# Editing an antibody against an archaeal chorismate mutase domain

The target is an archaeal protein containing a chorismate mutase domain. The site is a loop and the helix that follows it, with some neighbouring helical surface.

Target sequence: MVRNYSEIRREILETDTQILNLIKKRQELFGELGDVKRRKGIPLLDSGEISERIIHLREEAARLSLDQESIVSIAEILERMAYRAQKSP

Starting antibody Fv: VH: EVQLVESGGGLVQPGGSLRLSCAASGFISNIRFTHWVRQAPGKGLEWVASIYRDSGLTSYADSVKGRFTISADTSKNTAYLQMNSLRAEDTAVYYCARAVVRRVKPDESTDVMAYWGQGTLVTVSS VL: DIQMTQSPSSLSASVGDRVTITCRASQSIYSFVAWYQQKPGKAPKLLIYSASILQSGVPSRFSGSRSGTDFTLTISSLQPEDFATYYCQQLVSFFTFGQGTKVEIK

Here is the predicted structure of the unmutated complex.
């Protein structure tokens, strides 16, 4: 009835794979955004755009009862990855 | 040319409420954020809250989250800070500031908090 | 959260001295740092934005620089009107300030 130790560990690994798939999708979107920005002459690096996304993720973490400080740290890493993805598809 | 004027400060008992206003006397193009920043007597600057003009997204320092609400009325060129459940440690001068977007390099832009009011004092005392 | 560690907390200097104030960010924030000057009873005044760009009307003796996550405000030759408190601020996440540096007359 209750999942055992091995089943839970297996589900964690599967969940981690889905997290990586979503990170990959996010990078593909920023690659497309970078192409649009280059065509329209929009700066790739903008402090307000970064701030808005980080703030949004912190608020979503609060709604989901996740540790907000930890999620902001992850968001900061995701933003560095996003900048790189905009520069180099 | 453009001035920000805060109002609504005063003396209030712990647990009370105040609403601060920040009115602009002219037009500021390219505003992206409005901020509230406070300074307790003899202390440093503390960011309190922000509102993003376009999305209306708000954020708060942990010290005020759940008690303070930032809002804006663009038709009146005015921002507000509703302060509830006030505590002695909220005693401070409250500044509003507005950030405009500037392009600083061909591939880089940033927010610049170039506009500040003169502040309004909030005293929370028994 | 991004922390801005500002040093020193205070310093004493003479007119004509070169003054250096440092802020260190706990994580990469690119060049998204501003520096402010504040005199008693007054609102903060923007000096530097984007780590190194001088705000209009600010004297050229003020300069800012970045090395990685270390940011520096320099006053090349301190003037009597420069005795004030200085703050750094990051603009990537939650707009936090350093704790300030009081520059006093020696």

Numbering runs sequentially along each chain, not by an antibody scheme. Antibody residues are labelled heavy or light, and unlabelled residues belong to the target. Heavy CDR3 lies along the loop around Pro43 to Asp46, while heavy CDR2 and light CDR3 face the helix from Ser51 to Glu59.

Every structure and change in binding described here is computed, and none is measured. Each round edits the template, meaning the best design so far, and is compared with it.

## Round 1: heavy D107E

Heavy Asp107, in CDR3, rests on Leu44 and forms a main-chain hydrogen bond with Leu45. Lengthening it to glutamate greatly reduces predicted binding. No reliable pose emerges. Since the charge is conserved, side-chain length or the loop shape it supports probably matters.

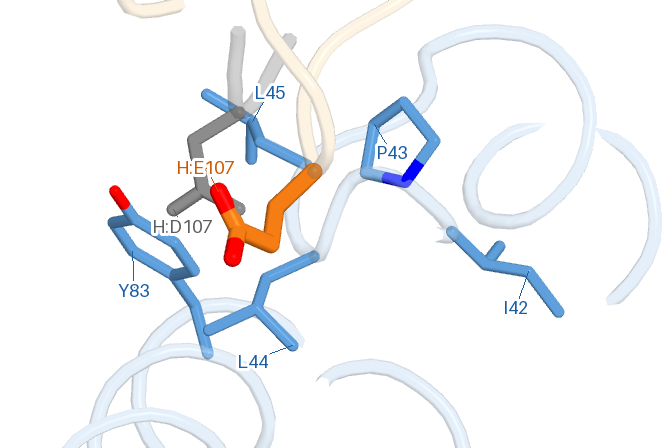
Heavy D107E overlaid on the template's pose near Leu44 and Leu45, with the old side chain gray, the new one orange and target residues blue. Throughout, dashed lines are the polar contacts of just the one model drawn; the description keeps to bonds found in a majority of the models.

## Round 2: heavy E108V/D111Y

Heavy Glu108 lies against Leu45, and heavy Asp111 hydrogen-bonds to Ser47 and Gly48 despite the nearby negative charge of Asp46. Predicted binding is reduced. The valine still meets Leu45, but the tyrosine keeps only the main-chain bond to Ser47, and heavy Arg32 loses its salt bridge with Asp46. These polar losses may outweigh relief from repulsion.

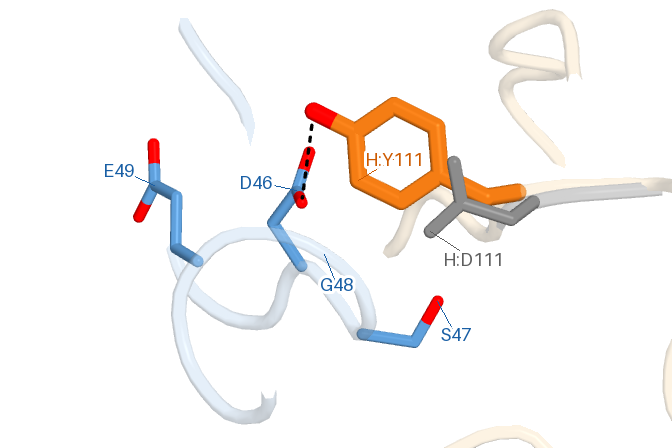
Heavy D111Y beside Asp46, Ser47 and Gly48.

## Round 3: heavy F33Y / light F32Y

Both edits add a hydroxyl. Heavy Phe33 only grazes Gly48 and Ser51, whereas light Phe32 covers Leu45, Asp46 and Ser47. The pair reduces predicted binding. Heavy Tyr33 remains marginal, and light Tyr32 leaves Leu45 and Asp46 for Ile50, so lost loop packing may contribute.

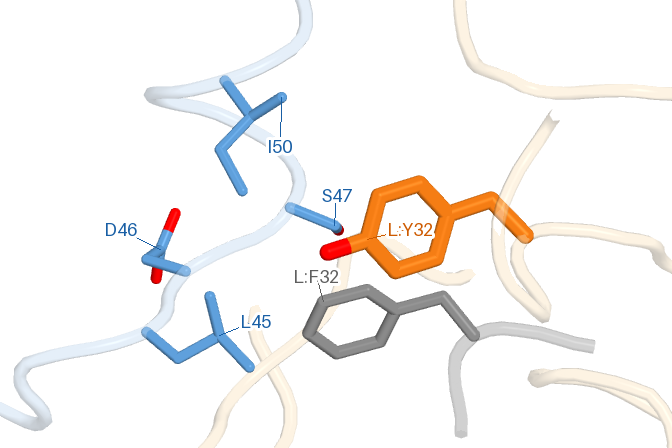
Light F32Y with Leu45, Asp46, Ser47 and Ile50.

## Round 4: heavy D107E / light F32L

Glutamate again replaces heavy Asp107 beside Leu44 and Leu45, while leucine replaces the light Phe32 ring over Leu45 to Ser47. Predicted binding is sharply reduced, and the antibody finds no dependable placement. D107E does this alone, so little is learned about the leucine.

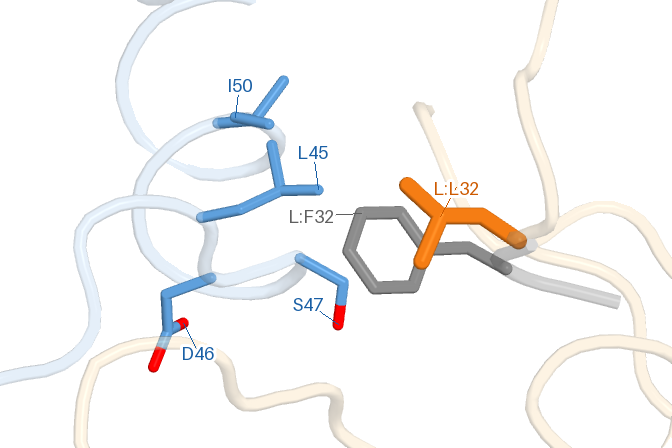
Light F32L overlaid on the template's pose near Leu45, Ser47 and Ile50.

## Round 5: light F32H

Light Phe32, the ring against Leu45 to Ser47, becomes histidine. A large reduction in predicted binding follows. There is no trustworthy pose to inspect, but a polar ring may be a poor neighbour for the hydrophobic Leu45 and Ile50.

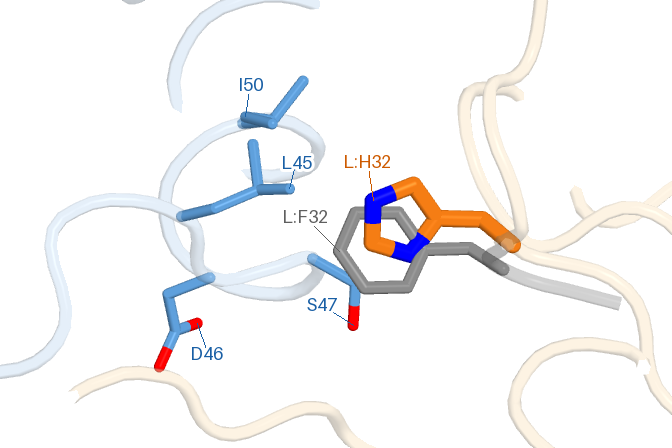
Light F32H overlaid on the template's pose beside Leu45, Asp46 and Ser47.

## Round 6: heavy S109R / light Y30G

Heavy Ser109 touches Pro43, hydrogen-bonds to Asp46 and pairs its main chain with Leu45 and Ser47. Light Tyr30 lies on Leu45 and Tyr83. With both replaced, predicted binding is greatly reduced and the pose becomes uncertain. Crowding by arginine or loss of the aromatic ring could be responsible.

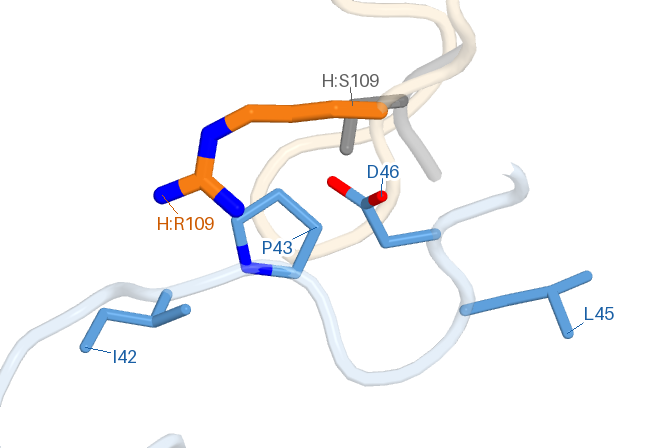
Heavy S109R overlaid on the template's pose near Pro43, Leu45 and Asp46.

## Round 7: heavy F33G

This edit removes the side chain of heavy Phe33, which skims Gly48 and Ser51. Predicted binding is improved, and the variant becomes the template. The glycine makes no lasting contact, but heavy Tyr52 gains hydrogen bonds to Ser51 and the Glu52 backbone, while heavy Asp111 and light Leu91 lose some of theirs. Removing bulk plausibly lets neighbours settle against the helix.

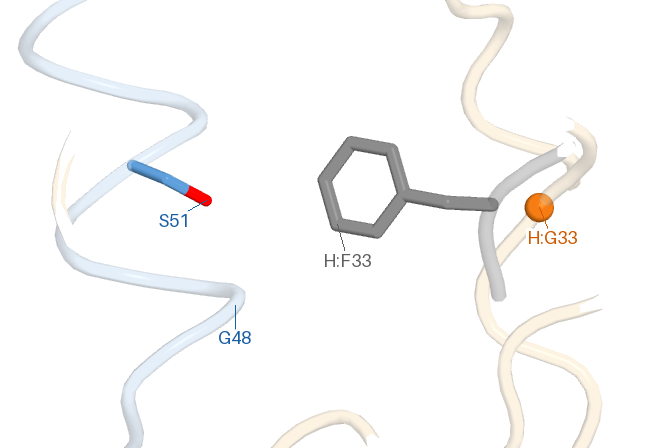
Heavy F33G opposite Gly48 and Ser51.

## Round 8: heavy D111Y / light Y30F

Heavy Asp111 now bonds to Ser47 only through its main chain, and light Tyr30 still lies on Leu45 and Tyr83. Together the edits reduce predicted binding. Heavy Tyr111 keeps that bond and touches Gly48, while light Phe30 moves to Ile50, Glu79 and Arg80. Leaving Leu45 and Tyr83 may be costly, although D111Y could equally be responsible.

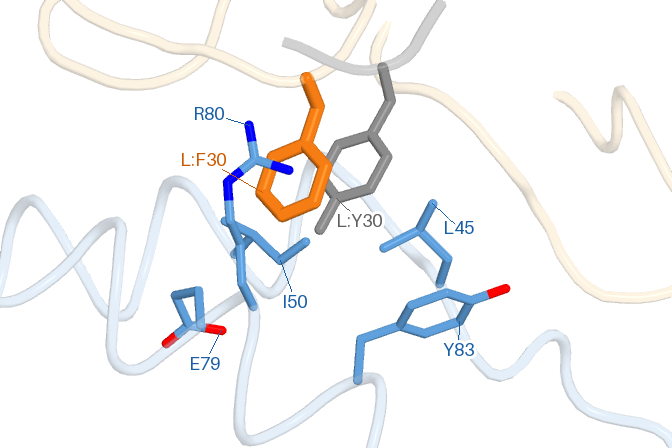
Light Y30F among Leu45, Ile50, Glu79, Arg80 and Tyr83.

## Round 9: heavy S109W

Tryptophan replaces heavy Ser109, which meets Pro43 and bonds to Leu45, Asp46 and Ser47. Predicted binding is much reduced. The main-chain pairing survives and the ring covers Ile42, Pro43 and Asp46, but the hydrogen bond to Asp46 disappears. Extra surface apparently cannot replace a small, well-placed hydroxyl.

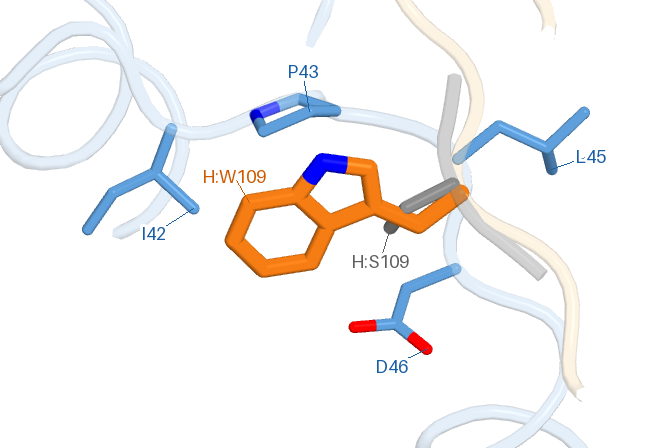
Heavy S109W against Ile42, Pro43 and Asp46.

## Round 10: heavy T58K/S59N

Heavy Thr58 is just within reach of Ile55 and Glu59, and heavy Ser59 rests on Ile55. Predicted binding is essentially unchanged, so the template stays. The lysine remains peripheral. The asparagine adds a hydrogen bond to Arg58, perhaps offset by light Phe94 losing contact with Ile55.

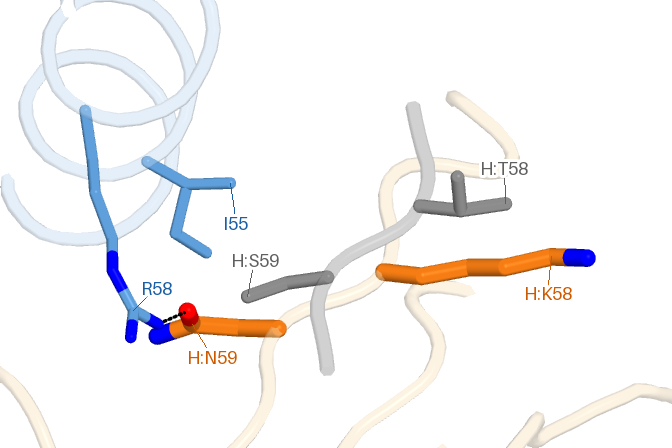
Heavy T58K/S59N near Ile55 and Arg58.

## Round 11: heavy R103T / light Y30N

Heavy Arg103 reaches the Gly41 backbone and lies along Pro43, while light Tyr30 covers Leu45 and Tyr83. Shortening both reduces predicted binding. The threonine scarcely reaches Pro43 and the asparagine holds no persistent contact, suggesting that reach matters at one or both positions.

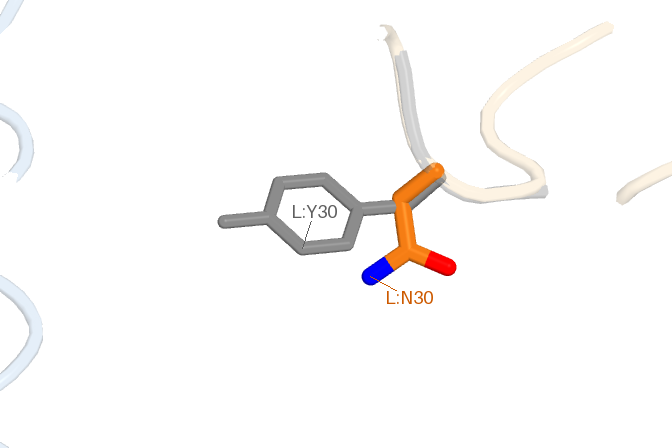
Light Y30N with the template overlaid on the new pose, and no target residue near enough to draw.

## Round 12: light S93E

Light Ser93, in CDR3, sits against Ile54. With glutamate there, predicted binding is reduced. A salt bridge to Arg58 forms, but heavy Tyr52 loses its hydrogen bonds to Ser51 and Glu52, and heavy Tyr60 its bond to Arg58. The new charge pair may come at the price of a shifted interface.

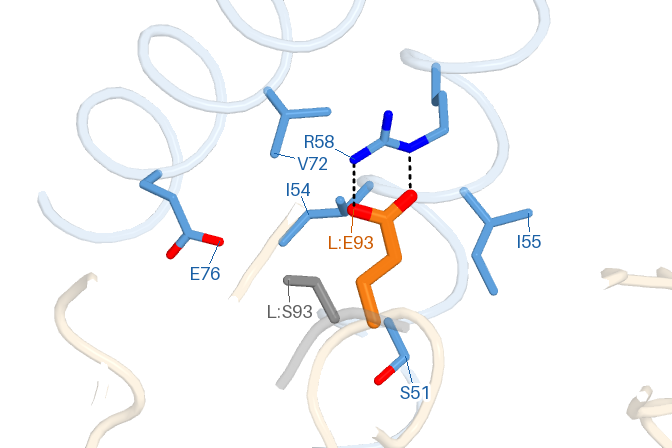
Light S93E beside Ile54 and Arg58.

## Round 13: heavy Y52N/S109M

Heavy Tyr52 bonds to Gly48, Ser51 and Glu52 and touches Ile55, while heavy Ser109 bonds to Leu45, Asp46 and Ser47. These edits greatly reduce predicted binding, leaving no credible pose. Methionine fits the pattern of large replacements for heavy Ser109, but losing the tyrosine ring may also contribute.

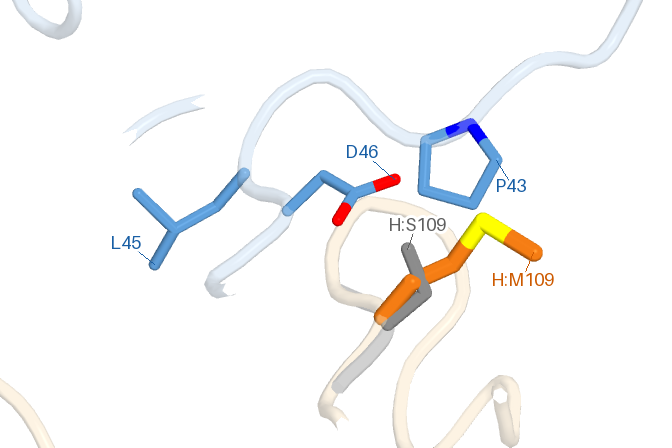
Heavy S109M near Pro43, Leu45 and Asp46.

## Round 14: light F32I/F94Y

Light Phe32 contacts Leu45 and Ser47, and light Phe94 lies among Ile54, Ile55, Arg58 and Val72. The pair improves predicted binding and is carried forward. The isoleucine touches only Ser47, while the tyrosine lies along Arg58 and hydrogen-bonds to Glu59. Light Leu91 and Val92 gain main-chain bonds to Ser51 as heavy Tyr52 gives up bonds to the helix. Better seating of light CDR3 is a plausible cause, though neither edit is tested alone.

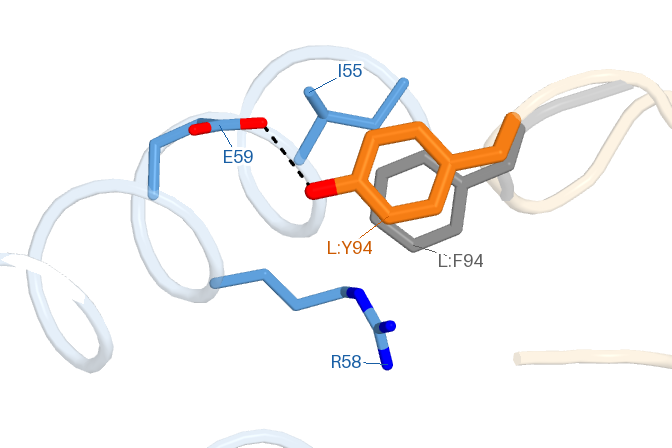
Light F94Y near Ile55, Arg58 and Glu59, with the previous template overlaid on the new pose.

## Round 15: heavy Y52F / light V92P

Heavy Tyr52 now simply rests on Glu52, and light Val92 bonds to Ser51 through its main chain. Predicted binding stays about the same, and the template is retained. The phenylalanine spreads over Ser51, Glu52 and Ile55, and the proline keeps the Ser51 bond while adding packing. Light Leu91 loses its own bond to Ser51, so gains and losses may cancel.

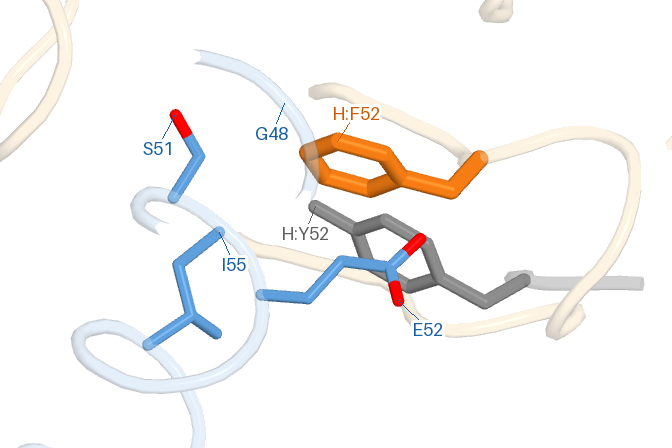
Heavy Y52F facing Ser51, Glu52 and Ile55.

## Round 16: heavy L57I/S59G

Heavy Leu57 lies on Glu52 and His56, while heavy Ser59 now only brushes Ile55 and Glu59. Improved predicted binding makes this the new template. Both positions keep their partners, but light Tyr94 gains Ile55 and heavy Asp111 gains Gly48. The edits may allow a closer fit, although their own contacts do not explain the gain.

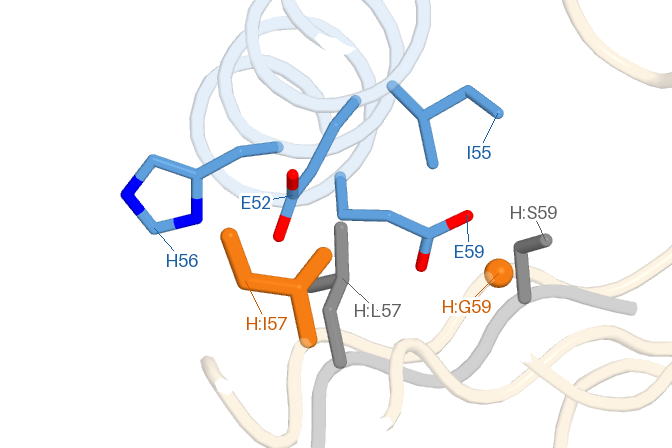
Heavy L57I/S59G beside Glu52, Ile55, His56 and Glu59.

## Round 17: heavy I57L / light V92S

Heavy Ile57, against Glu52 and His56, reverts to leucine, and light Val92, bonded to Ser51, becomes serine. Predicted binding is strongly reduced, with no settled pose. Earlier templates tolerate the leucine, which casts suspicion on the polar serine without isolating it.

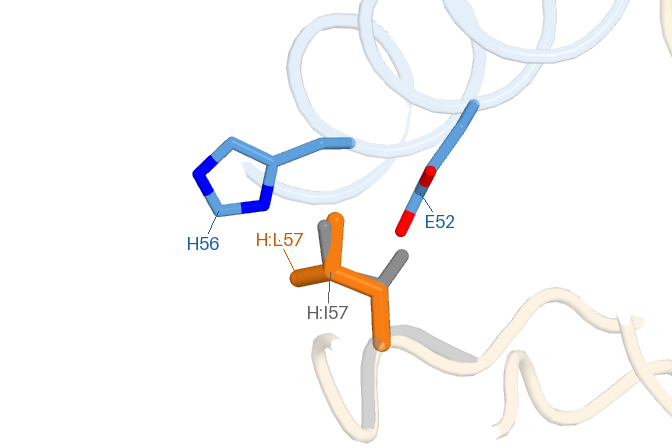
Heavy I57L overlaid on the template's pose near Glu52 and His56.

## Round 18: heavy G59T / light Y94M

Heavy Gly59 lies at the fringe of Ile55 and Glu59, while light Tyr94 contacts Ile55 and Arg58 and bonds to Glu59. The result is reduced predicted binding. The threonine takes up Ile55 and a bond to Glu59, but the methionine makes no stable contact, and light Ser93 loses a bond to Arg58. The threonine seems not to compensate for the missing ring.

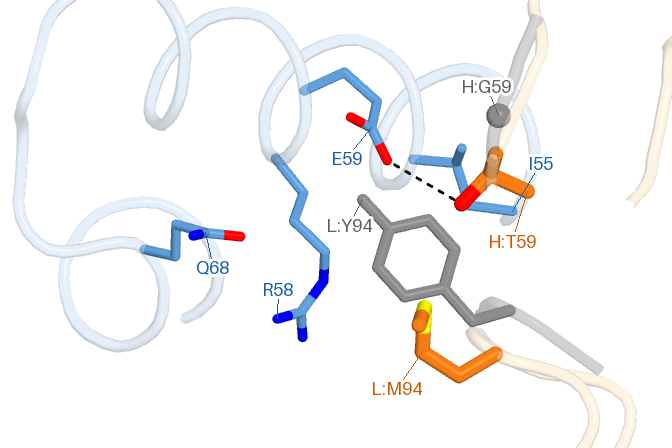
Heavy G59T and light Y94M near Ile55, Arg58 and Glu59.

## The final design

The best design comes from round 16 and carries heavy F33G/L57I/S59G and light F32I/F94Y. Its predicted binding is greatly improved over the start, and its interface is modelled with confidence.

Final sequence: VH: EVQLVESGGGLVQPGGSLRLSCAASGFISNIRGTHWVRQAPGKGLEWVASIYRDSGITGYADSVKGRFTISADTSKNTAYLQMNSLRAEDTAVYYCARAVVRRVKPDESTDVMAYWGQGTLVTVSS VL: DIQMTQSPSSLSASVGDRVTITCRASQSIYSIVAWYQQKPGKAPKLLIYSASILQSGVPSRFSGSRSGTDFTLTISSLQPEDFATYYCQQLVSYFTFGQGTKVEIK

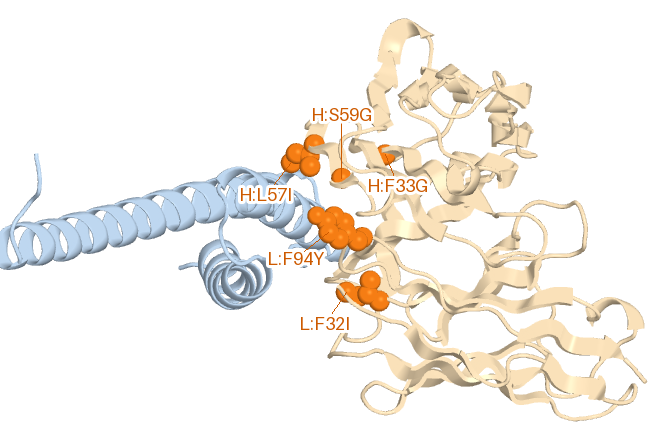
The final complex, with the target pale blue, the antibody pale orange and side chains that differ from the start as orange spheres.

## What the predictions favor

At the target's loop, the predictions favor the original heavy CDR3. Heavy Asp107 and Ser109 pair with the target's main chain, and the serine's hydroxyl bonds to Asp46, which also forms a salt bridge with heavy Arg32. Heavy Arg103 supplies the length to reach Gly41. Light position 32 appears to suit a nonpolar side chain.

Along the helix, they favor room at heavy position 33 and main-chain bonds from light positions 91 and 92 to Ser51, with a nonpolar residue at the latter. The best design also offers an aromatic ring at heavy 52, isoleucine at heavy 57, glycine at heavy 59 and a tyrosine at light 94 that spans Ile55, Arg58 and Glu59. Most of these preferences rest on paired edits.

The clearest things to avoid are glutamate at heavy 107, bulk at heavy 109, histidine at light 32 and glutamate at light 93. Tyrosine at heavy 111 and replacements for light Tyr30 also fare poorly, though only tested alongside other edits. Overall, the predictions favor preserving the fit to the loop and easing the fit to the helix over simply adding surface or charge.